# Antibody contacts on the N-terminal helix of G39P

An aspartate sat at the centre of this site, on a helix that also carried an alanine, a leucine, an isoleucine and several glutamates. The target was the replicative helicase inhibitor G39P N-terminal domain-containing protein, and the binder was an antibody Fv. All structures and binding outcomes here were computed, and none had experimental support.

Target sequence: MDKAEVLDLLIEIKENYPQFDVSEENIDRHMKYLHDFPFEAARQNLQEHVRTGKWPPNIAEIRGNMGDQEARQREIDETQAYLRQREANRAKATLPPPGWKDGLLAKLRDS

Starting Fv: VH: QVQLVESGGGVVQPGRSLRLSCAASGFTIENYGMHWVRQAPGKGLEWVAVIRYYRGKKYSVDSVKGRFTISRDNSKNTLFLQMNSLRAEDTAVYYCAKLLRPYFAFGAMDVWGQGTTVTVSS VL: QSVLTQPPSVSAAPGQKVTISCSGSSSISSVNLISWYQQLPGTAPKLLIYDDDKRASGIPDRFSGSKSGTSTTLGITGLQTGDEADYYCGTHDINTRSNVFGGGTKLTVL

Binder residues are marked VH or VL, and unmarked residues belong to the target. Numbering is sequential along each chain and follows no antibody scheme. Each design was built on and compared with the reference, meaning the best design up to that point, initially the starting Fv.

## The loops around CDR-H3

As for VH Tyr54Phe/VL Leu33Val, the binder ended up with worse predicted binding, and the pair was dropped. VH Tyr54 in CDR-H2 had only grazed Glu12, Asn16 and Val50, whereas the phenylalanine rested against Gln47. VL Leu33 in CDR-L1 had covered Lys3, Ala4 and Leu7, but valine reached only Lys3. VH Phe106 gained a backbone hydrogen bond to Asp8. Reduced nonpolar cover of the helix was a plausible cost, although the two substitutions were not separated.

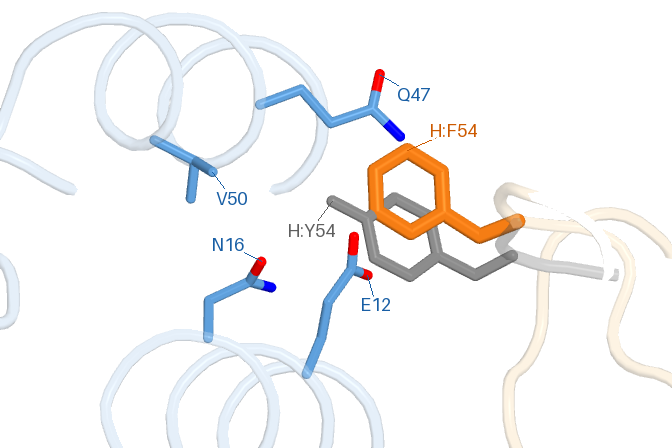
VH Tyr54Phe is shown with Glu12, Asn16, Gln47 and Val50, with the old side chain gray, the new one orange and target residues blue. Only one of the repeated predictions is pictured each time, with dashes for its possible hydrogen bonds; only those that persist from model to model count as bonds in the text.

Once VL Ile94Val/Arg97Gly was introduced, the binder was predicted to bind as before, and the reference stayed. In CDR-L3, valine kept the contacts that VL Ile94 had made with Ile11 and Val22. VL Arg97 had only brushed Lys14 and Glu15, and glycine made no lasting contact. With the hydrophobic packing preserved, apparently little had been given up.

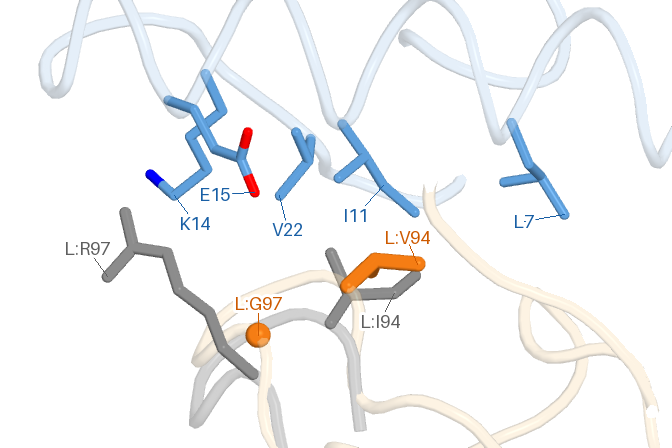
VL Ile94Val/Arg97Gly is shown with Leu7, Ile11, Lys14, Glu15 and Val22.

Computed against the reference, VH Glu30Ser came out flat for binding and was not kept. Neither glutamate nor serine at this CDR-H1 position held a steady contact with the target. The pose shifted, but the charge here seemed to matter little.

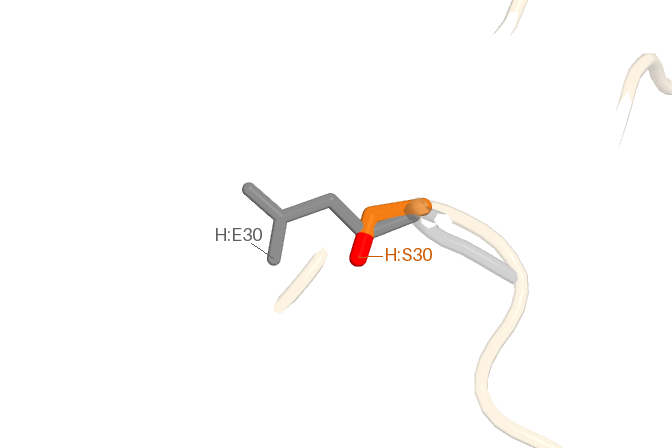
VH Glu30Ser is shown with the old binder laid onto the new pose and no target residue near enough to draw.

As for VH Tyr59Thr, predicted binding ended up about where it had been, so tyrosine stayed. Its hydrogen bond from CDR-H2 to Glu15 disappeared with the shorter threonine. Meanwhile VH Phe106 gained a backbone hydrogen bond to Asp8, and the framework residue VL Lys67 no longer sat near the like charge of Lys3. Either these changes offset the loss or the original bond contributed little.

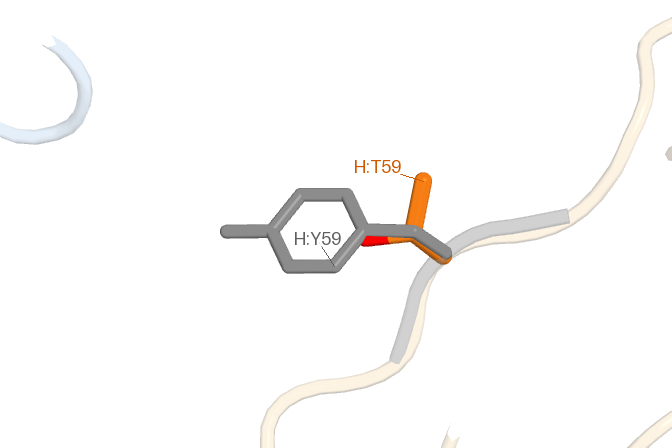
VH Tyr59Thr is shown with the old binder superposed on the new pose and no target residue within drawing range.

## CDR-H3 and the acidic residues of the helix

Once VH Phe104Tyr was in place, the binder was predicted to hold the target more loosely, and phenylalanine was retained. The original CDR-H3 ring lay against Ala4, Glu5, Asp8 and Phe39. Tyrosine kept all but Glu5, yet the pose shifted, and VH Arg101 lost its packing against Glu5 and its salt bridges to Asp2 and Glu5. The added hydroxyl probably could not be housed without disturbing the rest of the loop.

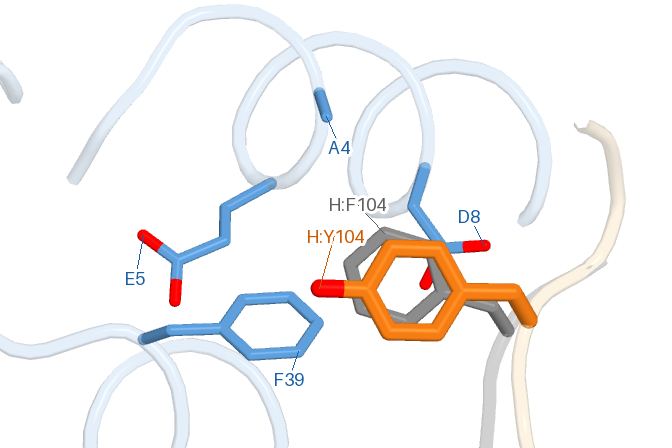
VH Phe104Tyr is shown with Ala4, Glu5, Asp8 and Phe39.

The computed comparison of VH Arg101Leu/VL Ile94Leu with the reference was negative for binding, and neither was kept. VH Leu101 made no stable contact where arginine had paired with Asp2 and Glu5. VL Leu94 still met Ile11 and Val22 and added Leu7, but the pose moved and VH Phe104 lost Ala4. Removing a positive charge from an acidic patch was the likelier cause, though it was not tested alone.

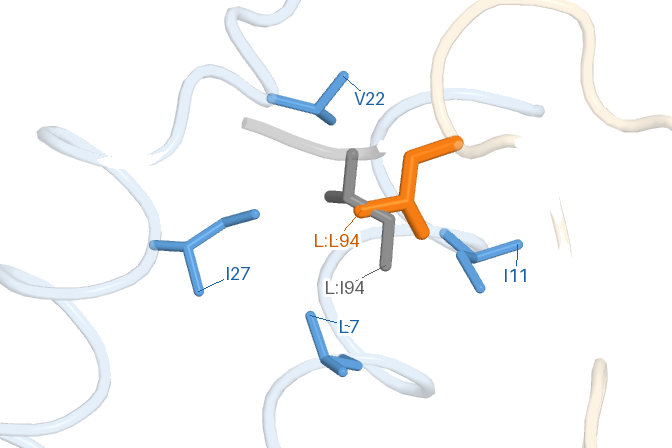
VL Ile94Leu is shown with Leu7, Ile11, Val22 and Ile27.

As for VH Tyr54Gly/VL Lys54Asn, the binder was expected to bind about as well as before, leaving the reference unchanged. The glancing contacts of VH Tyr54 vanished, as did the salt bridge from VL Lys54 in CDR-L2 to Asp2. In a shifted pose, VH Arg101 no longer packed against Glu5, nor VH Tyr103 against Arg43. A new salt bridge between VH Lys57 and Glu15 may have compensated.

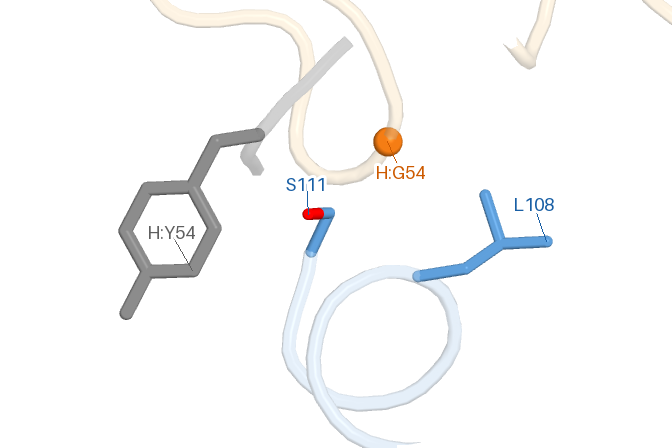
VH Tyr54Gly is shown with target Leu108 and Ser111, the old binder laid onto the new pose.

Once VH Ala105Pro was introduced, predicted binding became far weaker, and the design was set aside. Alanine had made a backbone hydrogen bond to Asp8. The variant could not be placed reliably on the target, so its contacts were unknown. Proline lacks an amide hydrogen and restricts the backbone, and either property could have disrupted this part of CDR-H3.

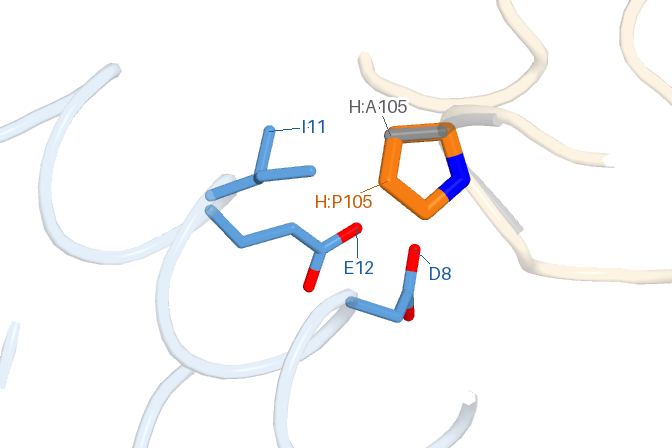
VH Ala105Pro is shown with Asp8, Ile11 and Glu12, the variant laid onto the earlier design's pose.

Computed against the reference, VH Tyr59His was neutral for binding and was not carried forward. Histidine preserved the hydrogen bond to Glu15, as a polar ring could be expected to do. VH Lys57 came to rest against Glu15, while packing lapsed between VH Arg101 and Glu5, VH Tyr103 and Arg43, and VL Val31 and Glu24. Together with the threonine result, this suggested a tolerant position.

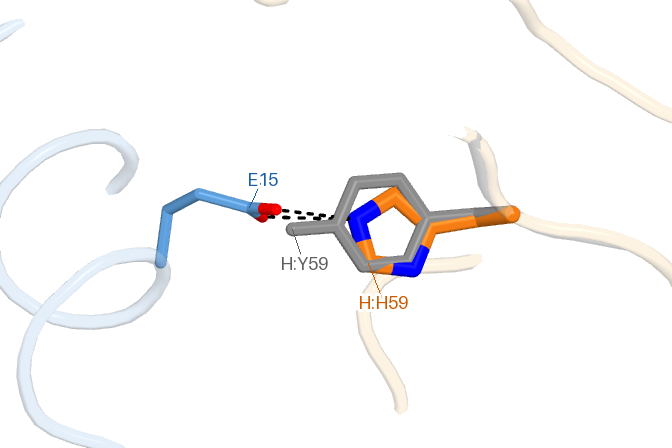
VH Tyr59His is shown with Glu15, the old binder superposed on the new pose.

As for VH Phe104Ile/VL Leu33Trp, the binder ended up far worse in predicted binding, and both were discarded. The original side chains had shared Ala4 and together covered the helix from Lys3 to Asp8. No trustworthy pose emerged to explain the result. Replacing a flat ring with a branched chain while adding a bulky indole nearby may have spoiled the fit.

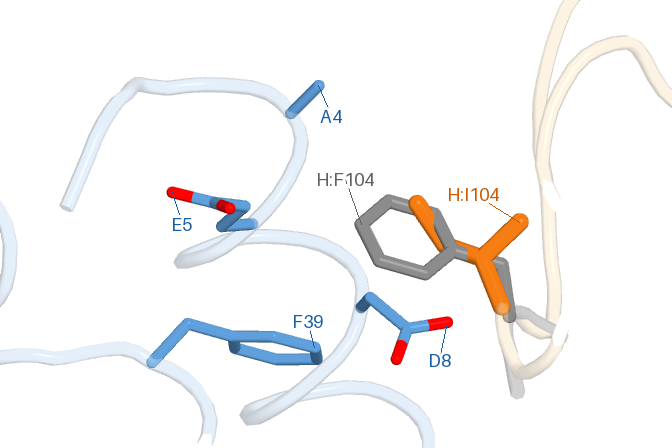
VH Phe104Ile is shown with Ala4, Glu5, Asp8 and Phe39.

Once VH Tyr53Phe/Phe104Tyr was made, the modelled binder held the target more loosely, and the reference stood. Without its hydroxyl, VH residue 53 in CDR-H2 lost the hydrogen bond to Glu12. VH Tyr104 again missed Glu5, and VH Arg101 again lost its hold on Asp2 and Glu5. Because VH Phe104Tyr had been unfavorable alone, any added cost of VH Tyr53Phe remained unclear.

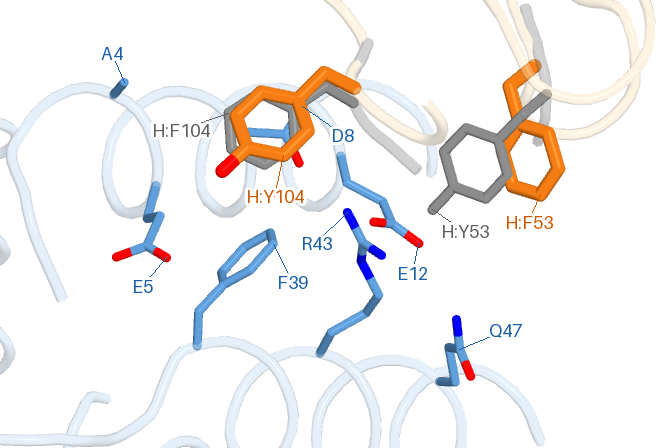
VH Tyr53Phe/Phe104Tyr is shown with Ala4, Glu5, Asp8, Glu12, Phe39, Arg43 and Gln47.

## The surface at Ala4 and Leu7

Computed against the reference, VH Phe106His was strongly positive for binding, and this design became the new reference. The CDR-H3 phenylalanine had packed against Ala4, Leu7, Asp8 and Ile11. Histidine kept that whole footprint and added a hydrogen bond to the backbone of Ala4. The gain came despite losing the VH Arg101 salt bridge to Asp2 and the VH Tyr103 packing against Arg43. The imidazole probably suited this spot because it could lie against nonpolar side chains while also engaging a polar backbone group.

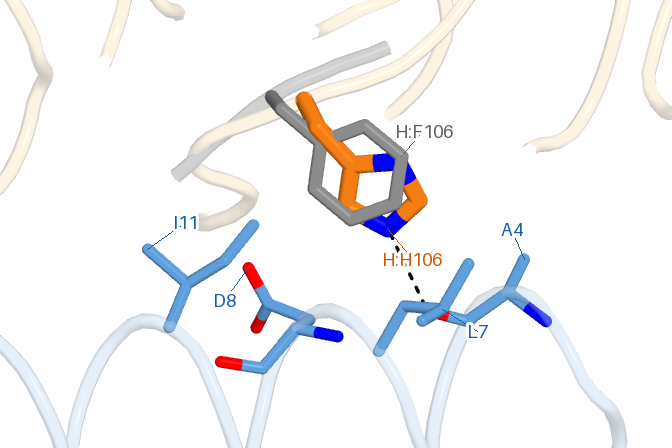
VH Phe106His is shown with Ala4, Leu7, Asp8 and Ile11.

As for VH His106Phe/VL Leu33Phe, predicted binding ended up far worse, so histidine and leucine stayed. In a shifted pose, the restored VH Phe106 left Ala4 and Leu7 and lay against Asp8, Ile11 and Glu15, with a backbone hydrogen bond to Asp8. VL Phe33 kept Ala4 and Leu7 but lost Lys3.

Hydrogen bonds from VH Tyr59 to Glu15, VL Ser30 to Glu24 and VL Val31 to Lys3 also went, and VH Arg55 approached the like charge of Arg51. VH Tyr54 did meet Gln47, and VH Arg101 regained Asp2. Undoing the histidine probably explained much of the decline, with the share of VL Phe33 unresolved.

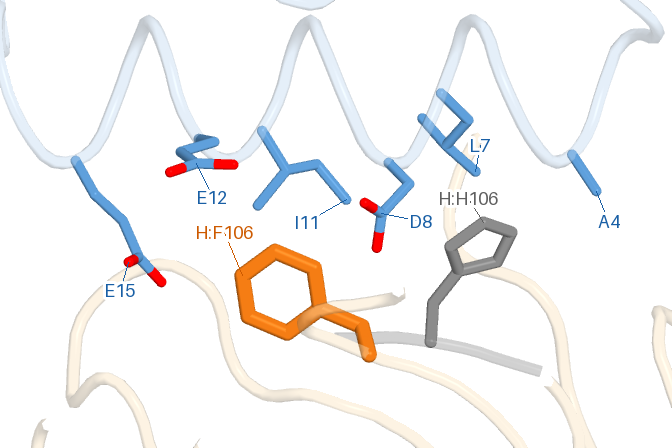
VH His106Phe is shown with Ala4, Leu7, Asp8, Ile11, Glu12 and Glu15.

## The helix from Asp8 to Asn16

Once VL Asn95Ser/Arg97Phe was introduced, the binder was predicted to bind more tightly, and both substitutions joined the reference. In the preceding reference, VL Arg97 had formed a salt bridge with Glu15. Phenylalanine instead spread across Ile11, Lys14 and Glu15, and VL His92 also gained contact with Ile11. VL residue 95 stayed marginal, skimming Val22 before and both Lys14 and Val22 afterward. Lysine and glutamate have nonpolar stems that can support a ring, which offered a plausible explanation, although neither substitution was isolated.

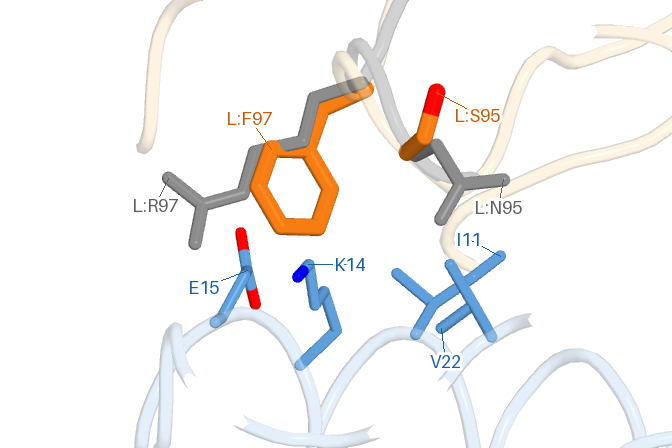
VL Asn95Ser/Arg97Phe is shown with Ile11, Lys14, Glu15 and Val22, the old binder laid onto the new pose.

The computed comparison of VH Arg52Leu/Ala105Leu with the reference was positive for binding, and the pair was carried forward. VH Leu52 in CDR-H2 scarcely reached Glu15, the arginine's former salt-bridge partner, but VH Lys57 took over that pairing. VH Leu105 kept the backbone hydrogen bond to Asp8 and extended alanine's packing from Ile11 to include Glu12. VH Tyr54 also settled against Glu12 and hydrogen-bonded to Asn16. Unlike proline, VH Leu105 offered more surface with an ordinary backbone, which may have helped, though the gain belonged to the pair.

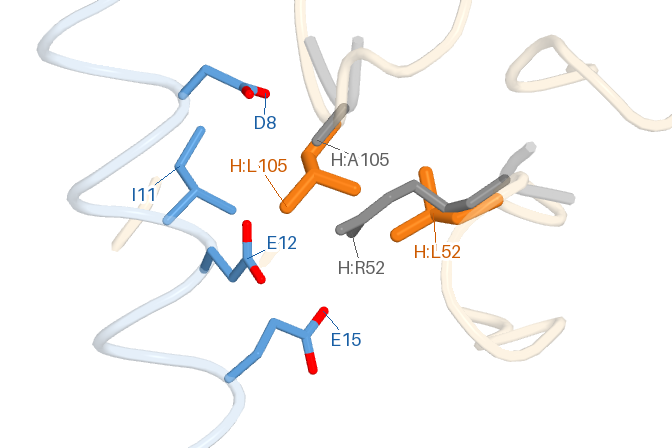
VH Arg52Leu/Ala105Leu is shown with Asp8, Ile11, Glu12 and Glu15.

As for VH Pro102Ala/Phe104Asp, the binder ended up with weaker modelled binding, and the reference was retained. VH residue 102 had no persistent target contact in either form. VH Asp104 gave up the ring's packing against Ala4, Glu5, Asp8 and Phe39 and put a negative charge beside Asp8. VH Arg101 lost its hold on Glu5, although VH Leu105 gained packing against Asp8. Lost packing and charge repulsion were likely causes, but a looser loop without proline could not be excluded.

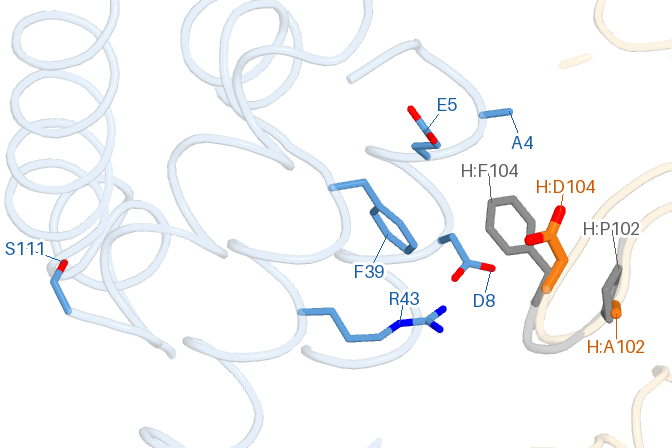
VH Pro102Ala/Phe104Asp is shown with target Ala4, Glu5, Asp8, Phe39, Arg43 and Ser111.

Once VH Tyr54Ser was in place, the binder was expected to bind as before, and tyrosine was kept. Serine reproduced neither the packing against Glu12 nor the hydrogen bond to Asn16, while VH Leu105 added packing against Asp8. As with the earlier glycine design, the tyrosine's contacts appeared dispensable.

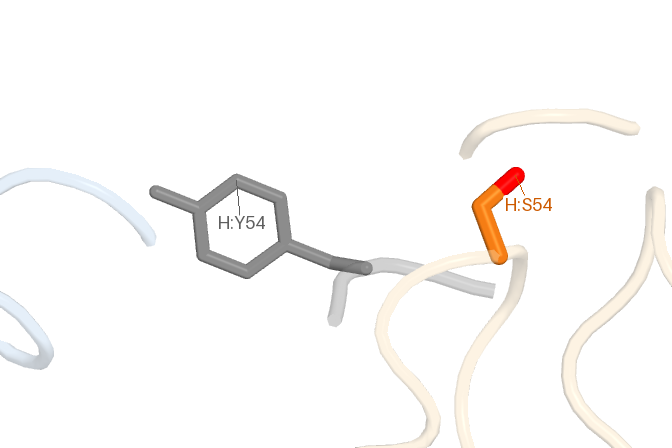
VH Tyr54Ser is shown with the old binder laid onto the new pose and no target residue close enough to draw.

## The interface as a whole

The best design carried VH Arg52Leu/Ala105Leu/Phe106His and VL Asn95Ser/Arg97Phe. Its predicted binding was far better than that of the starting Fv, and its interface was modelled with confidence.

Final Fv: VH: QVQLVESGGGVVQPGRSLRLSCAASGFTIENYGMHWVRQAPGKGLEWVAVILYYRGKKYSVDSVKGRFTISRDNSKNTLFLQMNSLRAEDTAVYYCAKLLRPYFLHGAMDVWGQGTTVTVSS VL: QSVLTQPPSVSAAPGQKVTISCSGSSSISSVNLISWYQQLPGTAPKLLIYDDDKRASGIPDRFSGSKSGTSTTLGITGLQTGDEADYYCGTHDISTFSNVFGGGTKLTVL

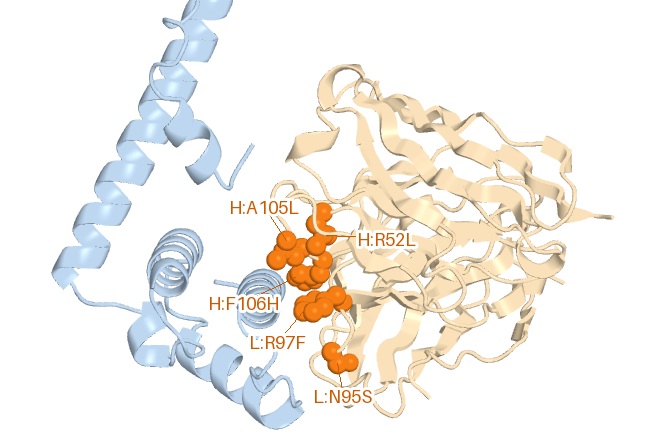
The whole final complex is shown with the target pale blue, the binder pale orange and the side chains that differ from the start as orange spheres.

The predictions favored an interface built on CDR-H3 around Asp8. This meant phenylalanine at VH 104 against Ala4, Glu5 and Phe39, and histidine at VH 106 to combine packing with a hydrogen bond to the Ala4 backbone. Between them, VH 105 did best as leucine, introduced with VH Leu52, keeping its backbone bond to Asp8 while covering Ile11 and Glu12.

Around that core, the favored designs had arginine at VH 101 for Glu5, leucine at VL 33 over Lys3, Ala4 and Leu7, and a branched aliphatic side chain at VL 94 against Ile11 and Val22. Phenylalanine at VL 97, introduced with VL Ser95, extended the cover to Lys14 and Glu15. VH 30, VH 54 and VH 59 tolerated smaller side chains.

The predictions argued against proline at VH 105 and tyrosine at VH 104. On the evidence of paired substitutions only, they also disfavored aspartate or isoleucine at VH 104, an uncharged residue at VH 101, and either valine or a large aromatic ring at VL 33.